Client: The target is a helix-turn-helix domain-containing protein from Paenibacillus: MQTDIGQPELQSLLLLMYRNFPDVVNIDQLCVMLGNISTKTAYKLLQAERIQHFKIGRIYKIPKIYIIEYLATVINGTSPSSFHTLPH

My starting antibody Fv is: VH: EVKLVESGGGLVQPGGSRKLSCAASGFTFDDYSMAWVRQAPGKGPEWVAFIGYDGSAQYYADTVTGRFTISRENAKNTLYLEMSSLRSEDTAMYYCARKFGTSGVRGPLDYWGQGTSVTVSS VL: DVVMTQTPLSLPVSLGDQASISCRSSQSLLFFFGTQYLHWYLQKPGQSPKLLIYKASNRFSGVPDRFSGSGSGTDFTLKISRVEAEDLGVYFCSQSLYSSWTFGGGTKLEIK

Predicted complex (target, then binder):
């Protein structure tokens, strides 16, 4: 059984921090959520397939839950290109 | 109708090279990340490589890293696998497969081609 | 790598029987928001695999509702409520949470 000490608390904290963002965000909102990163950096993250998303035409749509998953992975100290994220 | 057709397999000697192709039709190819998966006779499938929908991200299984290269030509609706330094353990049926769901590395493979056979024997 | 262990290796059935196939992963496949990155495929003789169930319990498009997936963490089950001739073949579980993605060795569903 997977036990990840602090995982439910981290998930809840990130949901609370981002409660005023919609459930699906655009590229500009993603930039703000990731600490005011550039749109160039945000596009690179999406193109690396590290944050799950979809497109409607040429417009990126990023579900908030996948942004939180990415942040939790980064906070727990794992590489974006490698799934070394064993829940703690 | 989603259709994936692999080609380019065959018999090759150890240390040899091979380039596999996968022709895609029935869907907007550049909306989908793609993968190569192989299956040795009598065994379960083994993931080989992944490529993002625009070709900018590529990921490989440890067993093939440095020897295989995944690529795509979205204008031609074609996925490729270049294989070099082939070994007997690379002998398998090679499948082209489409990633289901939102973009990202996590998720299943919803459509698979019929496969092309690669046999590495001395 | 995450090892996927399927039992039984062979499951002989009569048509109309209920069938149950087990898959165990060496690491938990439960991820944030309750998502479980465990998938089931059917490979009929002479064919490539076809997706049946994704994320533990979701039937893929066109898959009959006699197929159901369940389980959590490391232990997963695929059930077929009434086996039909078209259901015969080899069933594979797989995980897509960890790199590299891995598959089970298969369970052959065959006629008694």
């Amino acid at each position: 059984m997977q036990t990840d000490i602090g995982q439910p608390e981290l998930q809840s904290l990130l949901l609370l921090m981002y409660r005023n963002f919609p459930d699906v965000v655009n590229i500009d909102q993603l930039c703000v959520m990731l600490g005011n990163i550039s749109t160039k950096t945000a596009y690179k993250l999406l193109q690396a397939e590290r944050i799950q998303h979809f497109k409607i035409g040429r417009i990126y749509k990023i579900p908030k839950i996948y942004i939180i998953e990415y942040l939790a992975t980064v906070i727990n100290g794992t590489s974006p290109s490698s799934f070394h994220t064993l829940p703690h | 109708e989603v259709k994936l057709v692999e080609s380019g397999g065959g018999l090759v000697q150890p240390g040899g090279s091979r380039k596999l192709s996968c022709a895609a039709s029935g869907f907007t190819f550049d909306d989908y990340s793609m993968a190569w998966v192989r299956q040795a006779p009598g065994k379960g499938p083994e993931w080989v490589a992944f490529i993002g929908y625009d070709g900018s991200a590529q990921y490989y299984a440890d067993t093939v890293t440095g020897r295989f290269t995944i690529s795509r030509e979205n204008a031609k609706n074609t996925l490729y696998l270049e294989m070099s330094s082939l070994r007997s353990e690379d002998t398998a049926m090679y499948y082209c497969a489409r990633k289901f769901g939102t973009s990202g590395v996590r998720g299943p493979l919803d459509y698979w081609g019929q496969g092309t056979s690669v046999t590495v024997s001395s | 790598d995450v090892v996927m262990t399927q039992t039984p290796l062979s499951l002989p059935v009569s048509l109309g029987d209920q069938a149950s196939i087990s898959c165990r992963s060496s690491q938990s496949l439960l991820f944030f928001f309750g998502t479980q990155y465990l998938h089931w495929y059917l490979q009929k003789p002479g064919q490539s695999p076809k997706l049946l169930i994704y994320k533990a319990s979701n039937r893929f498009s066109g898959v009959p509702d006699r197929f159901s997936g369940s389980g959590s963490g490391t232990d997963f089950t695929l059930k077929i409520s009434r086996v039909e001739a078209e259901d015969l073949g080899v069933y594979f579980c797989s995980q897509s949470l960890y790199s590299s993605w891995t598959f089970g060795g298969g369970t052959k569903l065959e006629i008694k």

Where is the site?

Consultant: It spans helices bearing Q7, Q11, L15, Q47, A48 and I65 to A72, the stretch from E49 to R58 with its short strand, and a loop around F83. Binder residues carry VH or VL, numbered sequentially along each chain; all others are the target's. The structures and binding effects are computed, not measured, and may be mistaken.

Client: What about VH F50Y with VL S28H, F32R and Y98V?

Consultant: That is predicted to impair binding. VH F50 lies against E49, and VL F32 in CDR-L1 against Q7, E69 and A72; the other positions contribute little contact. Arginine might sacrifice useful aromatic packing, but the mutant has no reliable pose to confirm it.

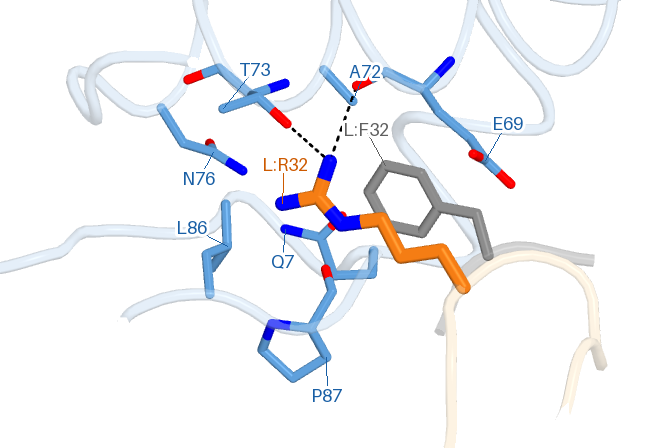
VL F32R near Q7, E69 and A72, with the old side chain gray, the new one orange and target residues blue. Throughout, dashed lines are the polar contacts of just the one model drawn; the text goes by what most predictions agree on, which may be fewer bonds.

Client: And VH A57I with VL Y37N?

Consultant: The pair is expected to hurt. VH A57 in CDR-H2 sits against A48, where isoleucine may be too bulky, while VL Y37 grazes Q52 and E69. The new contacts are uncertain.

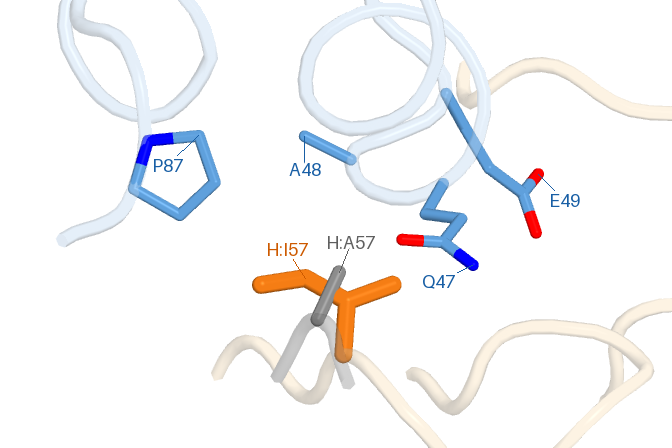
VH A57I near Q47, A48 and E49.

Client: VH Y59R and VL F32Y?

Consultant: These are predicted to be tolerated, without real gain, so the working design stays. VH R59 retains the hydrogen bond to A48's backbone and reaches H88. VL Y32 keeps its ring, extends its packing and hydrogen-bonds to N76, but VH Y53 loses K55.

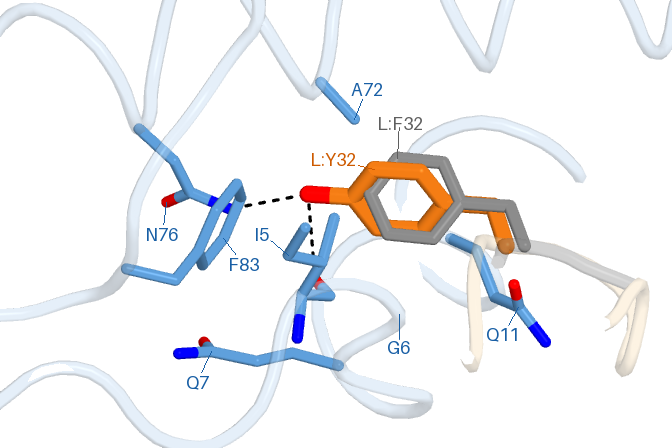
VL F32Y near Q7, Q11, A72 and N76.

Client: How does VH F50L with VL Y98W fare?

Consultant: It is expected to reduce affinity. It removes the ring against E49 and enlarges a CDR-L3 residue that only brushes F83. With no dependable pose, either could be responsible.

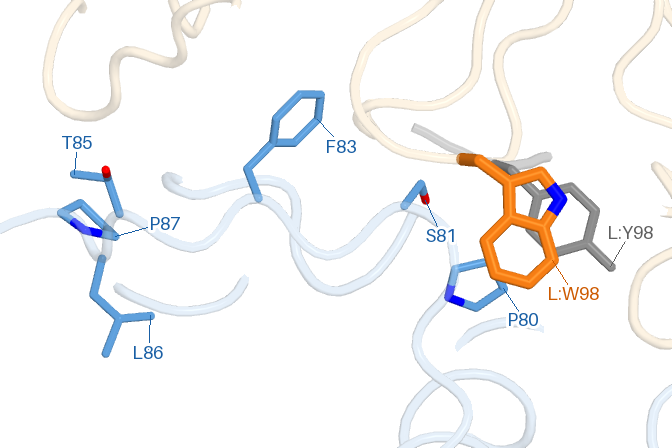
VL Y98W near P80, S81 and F83.

Client: VL L29A with VL Y98N?

Consultant: This design is predicted to be damaging. VL L29 has no stable target contact and VL Y98 hardly any, so contacts don't explain it. Perhaps these larger side chains support their loops.

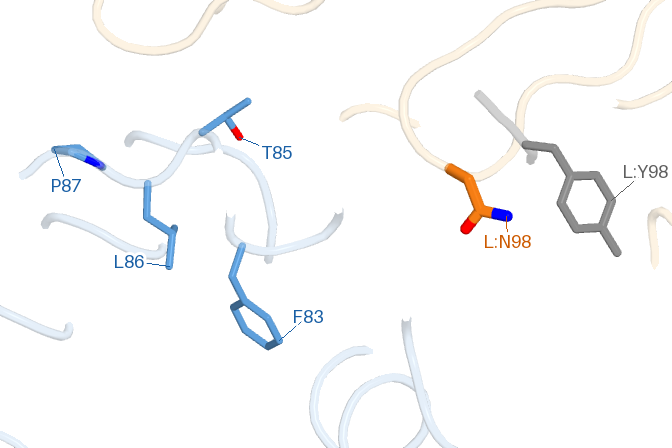
VL Y98N near F83, T85 and L86.

Client: Suppose I combine VH Y59W and T102S with VL F32I and S99V.

Consultant: That is predicted to impair binding severely, and no convincing pose emerges. It disturbs several contacts together: VH Y59's bond to A48, VH T102's bond to Q52 from CDR-H3, VL F32's helix packing and VL S99's contact with F83.

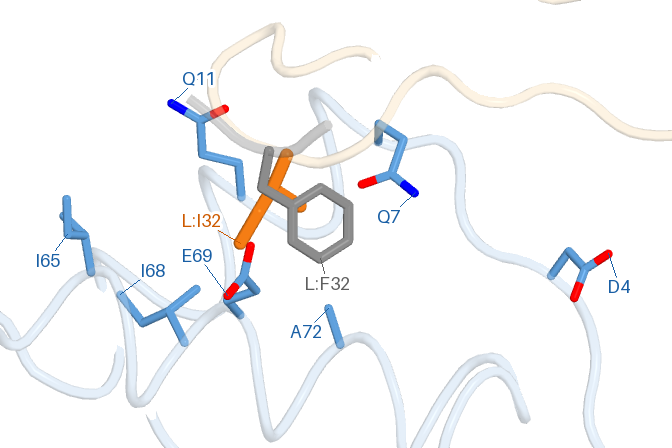
VL F32I near Q7, E69 and A72.

Client: What of VL F33M and K55Q?

Consultant: Affinity is expected to fall. VL F33 nestles among Q11, L15, I65, I68 and E69, a largely hydrophobic patch that flexible methionine may fill less well. VL K55 in CDR-L2 skims Y66. The mutant's placement is unresolved.

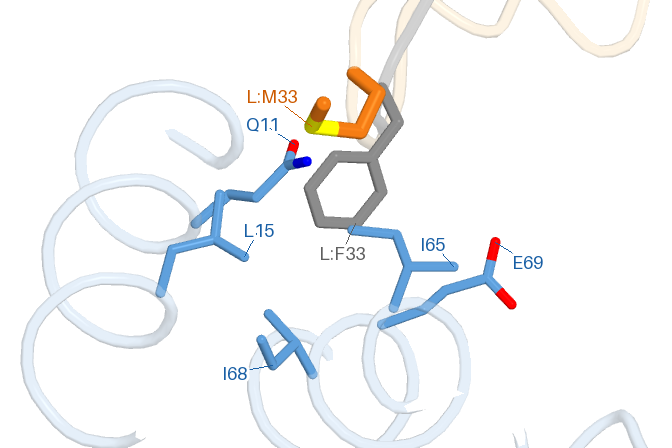
VL F33M near L15, I65 and I68.

Client: VH A57T with VH R106N?

Consultant: They are expected to hurt. VH R106 lightly contacts Q52 and E69, and no clear pose survives. Both branched replacements for VH A57 fare poorly, suggesting limited room beside A48, though neither comes alone.

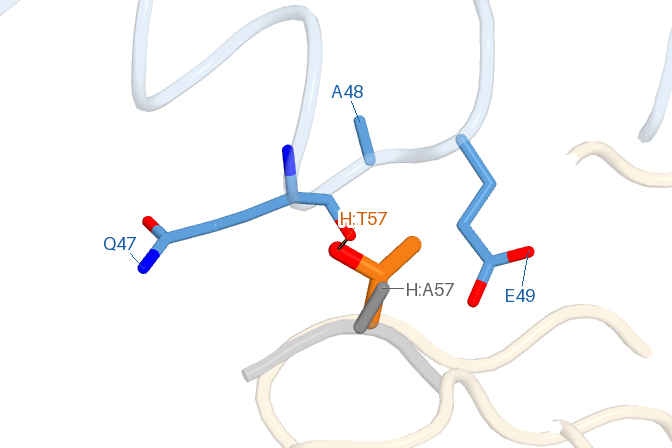
VH A57T near Q47, A48 and E49.

Client: And VH S56Y with VL S99E?

Consultant: This pair is predicted to improve binding and becomes the working design. In CDR-H2, tyrosine trades serine's bond to Q47's backbone for packing across Q47 and A48. In CDR-L3, glutamate keeps F83 and hydrogen-bonds to S82. Both longer side chains cover more target, which may explain the gain.

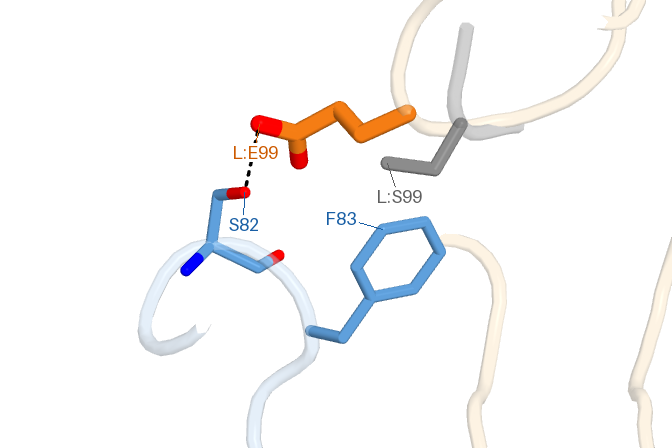
VL S99E beside S82 and F83.

Client: VH S103A, G104P and V105I, plus VL S100I?

Consultant: The combination is predicted to be damaging. Both isoleucines touch F83, but VH A103 loses the backbone pairing with H53. Proline has no amide hydrogen to donate, and the backbone bond to E49 shifts from VH 104 to VH 105. The CDR-H3 rearrangement probably outweighs the added packing.

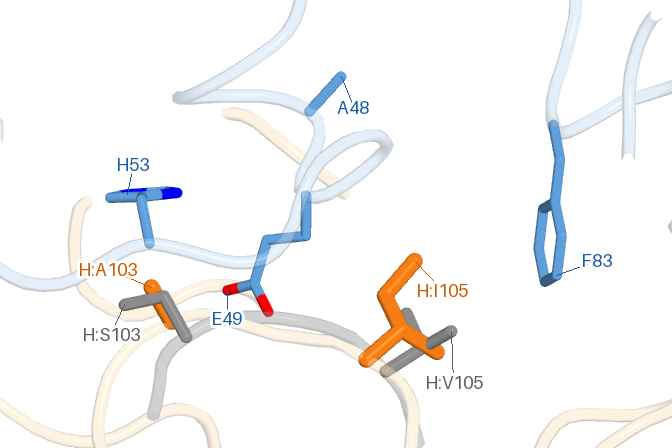
VH V105I and S103A near E49, H53 and F83.

Client: What about VH Y56S with VL F31H, E99S and S100P?

Consultant: Expect a sharp reduction in affinity. This undoes both adopted mutations and alters VL F31, which rests on E69 and T73. Without a credible pose, their shares cannot be separated.

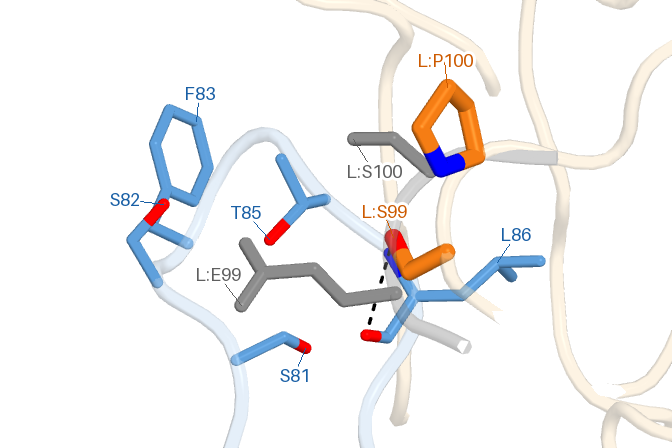
VL E99S and S100P near S82 and F83.

Client: VH Y53R, Y56D, Y59P and T102N?

Consultant: These are predicted to be very damaging, leaving the pose undetermined. CDR-H2 loses tyrosines that engage Q47 to R50, H53 and F83, while VH T102's bond to Q52 is put at risk. Proline could also distort the backbone.

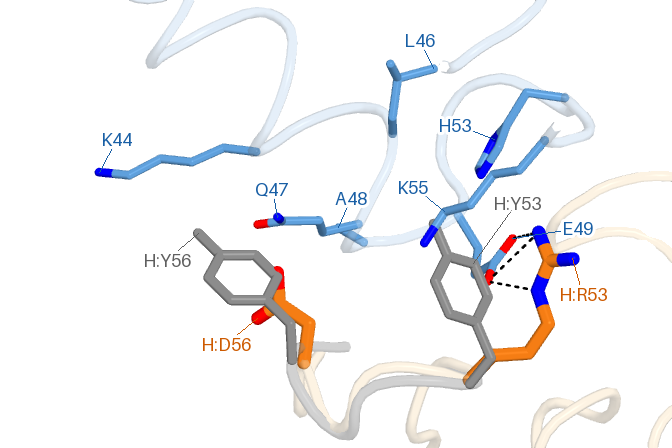
VH Y56D and Y53R near Q47, E49 and H53.

Client: How about VH S33R, Y53F, S103Q and V105L?

Consultant: This set is expected to enhance affinity and becomes the working design. In CDR-H1, VH R33 replaces serine's hydrogen bond to E49 with a salt bridge and also bonds to H53, perhaps compensating as VH F53 and Q103 give up their bonds there. VH F53 spreads onto F54, K55 and Y60. VH L105 keeps F83 and adds E49 packing and a backbone bond to Q52. VH G104 loses its E49 bond, but VH D30 and D31 now reach R58. No single mutation can claim the gain.

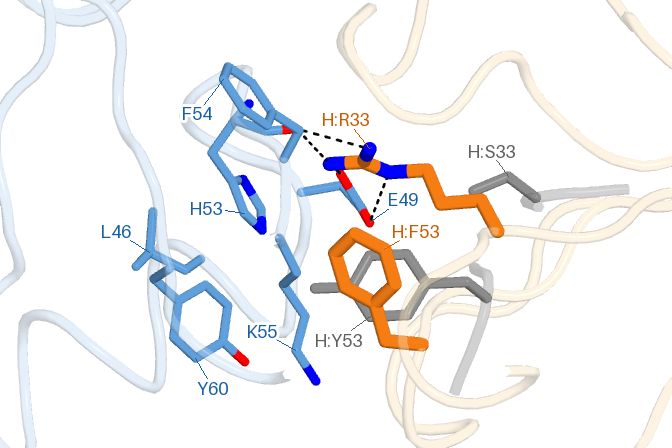
VH Y53F and S33R near E49, H53, F54 and K55.

Client: VH T102V with VL S100P?

Consultant: They are predicted to be advantageous, and both join the working design. VH T102 by now only grazes F54; valine, similar in shape but nonpolar, settles against that ring. VH F50 also gains F83. VL P100 makes no lasting target contact, so any contribution is presumably through loop shape.

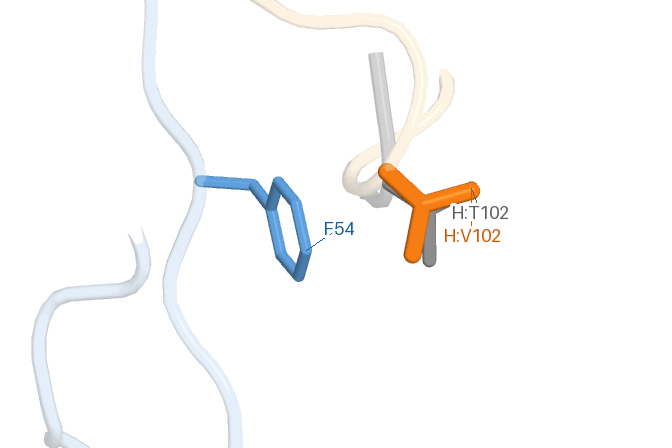
VH T102V beside F54.

Client: VH D31F, R33Y and F53I, with VL L30M?

Consultant: Binding is predicted to be badly impaired. The mutations remove VH D31's bonds to the G57 and R58 backbone, VH R33's salt bridge and the ring along the strand; VL L30 has no regular contact. Lost polar pairing is a plausible cause, though the new pose is unreliable.

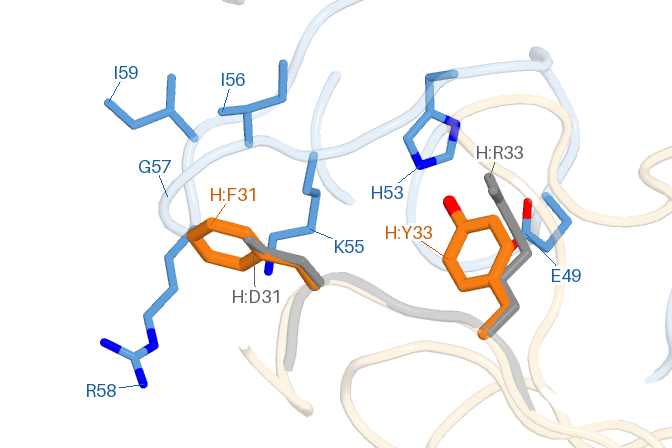
VH D31F and R33Y, laid onto the earlier design's pose, near E49, H53, G57 and R58.

Client: And VH F50L with VL F32W?

Consultant: That is expected to hurt. Leucine loses both E49 and F83. Tryptophan gains I68 but drops Q7, and neighboring VL F33 loses its backbone bond to Q11, suggesting the bulkier ring shifts CDR-L1.

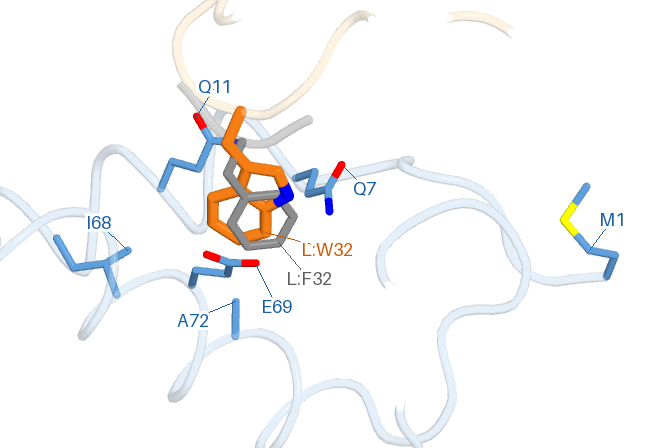
VL F32W near Q11, I68, E69 and A72.

Client: Which design is best overall?

Consultant: The one carrying VH S33R, Y53F, S56Y, T102V, S103Q and V105L with VL S99E and S100P. It is predicted to bind far better than the start, with moderate confidence in its interface.

Its sequence is: VH: EVKLVESGGGLVQPGGSRKLSCAASGFTFDDYRMAWVRQAPGKGPEWVAFIGFDGYAQYYADTVTGRFTISRENAKNTLYLEMSSLRSEDTAMYYCARKFGVQGLRGPLDYWGQGTSVTVSS VL: DVVMTQTPLSLPVSLGDQASISCRSSQSLLFFFGTQYLHWYLQKPGQSPKLLIYKASNRFSGVPDRFSGSGSGTDFTLKISRVEAEDLGVYFCSQSLYEPWTFGGGTKLEIK

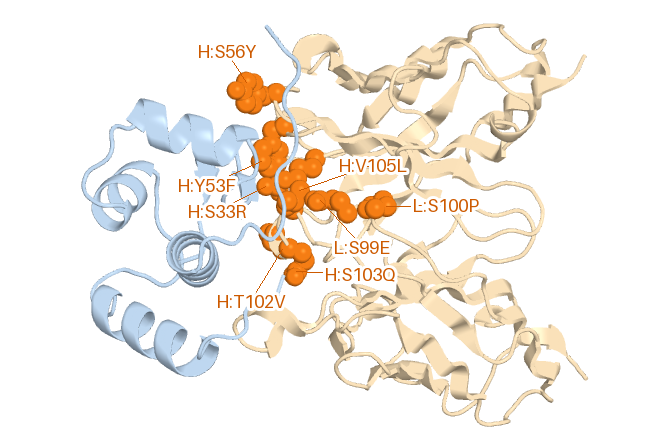
The final complex, target pale blue and binder pale orange, with side chains that differ from the start as orange spheres.

Client: So what does this target want?

Consultant: The predictions favor complementary charges, with arginine at VH 33 facing E49 and aspartates at VH 30 and 31 by R58. Around them they favor aromatic rings: VH F50 on E49 and F83, VH F53 along the strand, VH Y56 over Q47 and A48, and VL F31, F32 and F33 on the helices. Nonpolar VH V102 and L105 suit F54 and F83, and VL E99 also lies against F83.

They argue against removing those rings or the salt bridge to E49, enlarging VH A57, placing proline at VH 104, or replacing VL Y98. Tyrosine appears acceptable at VL 32, tryptophan less so. Every design combines mutations, so these preferences remain inferences.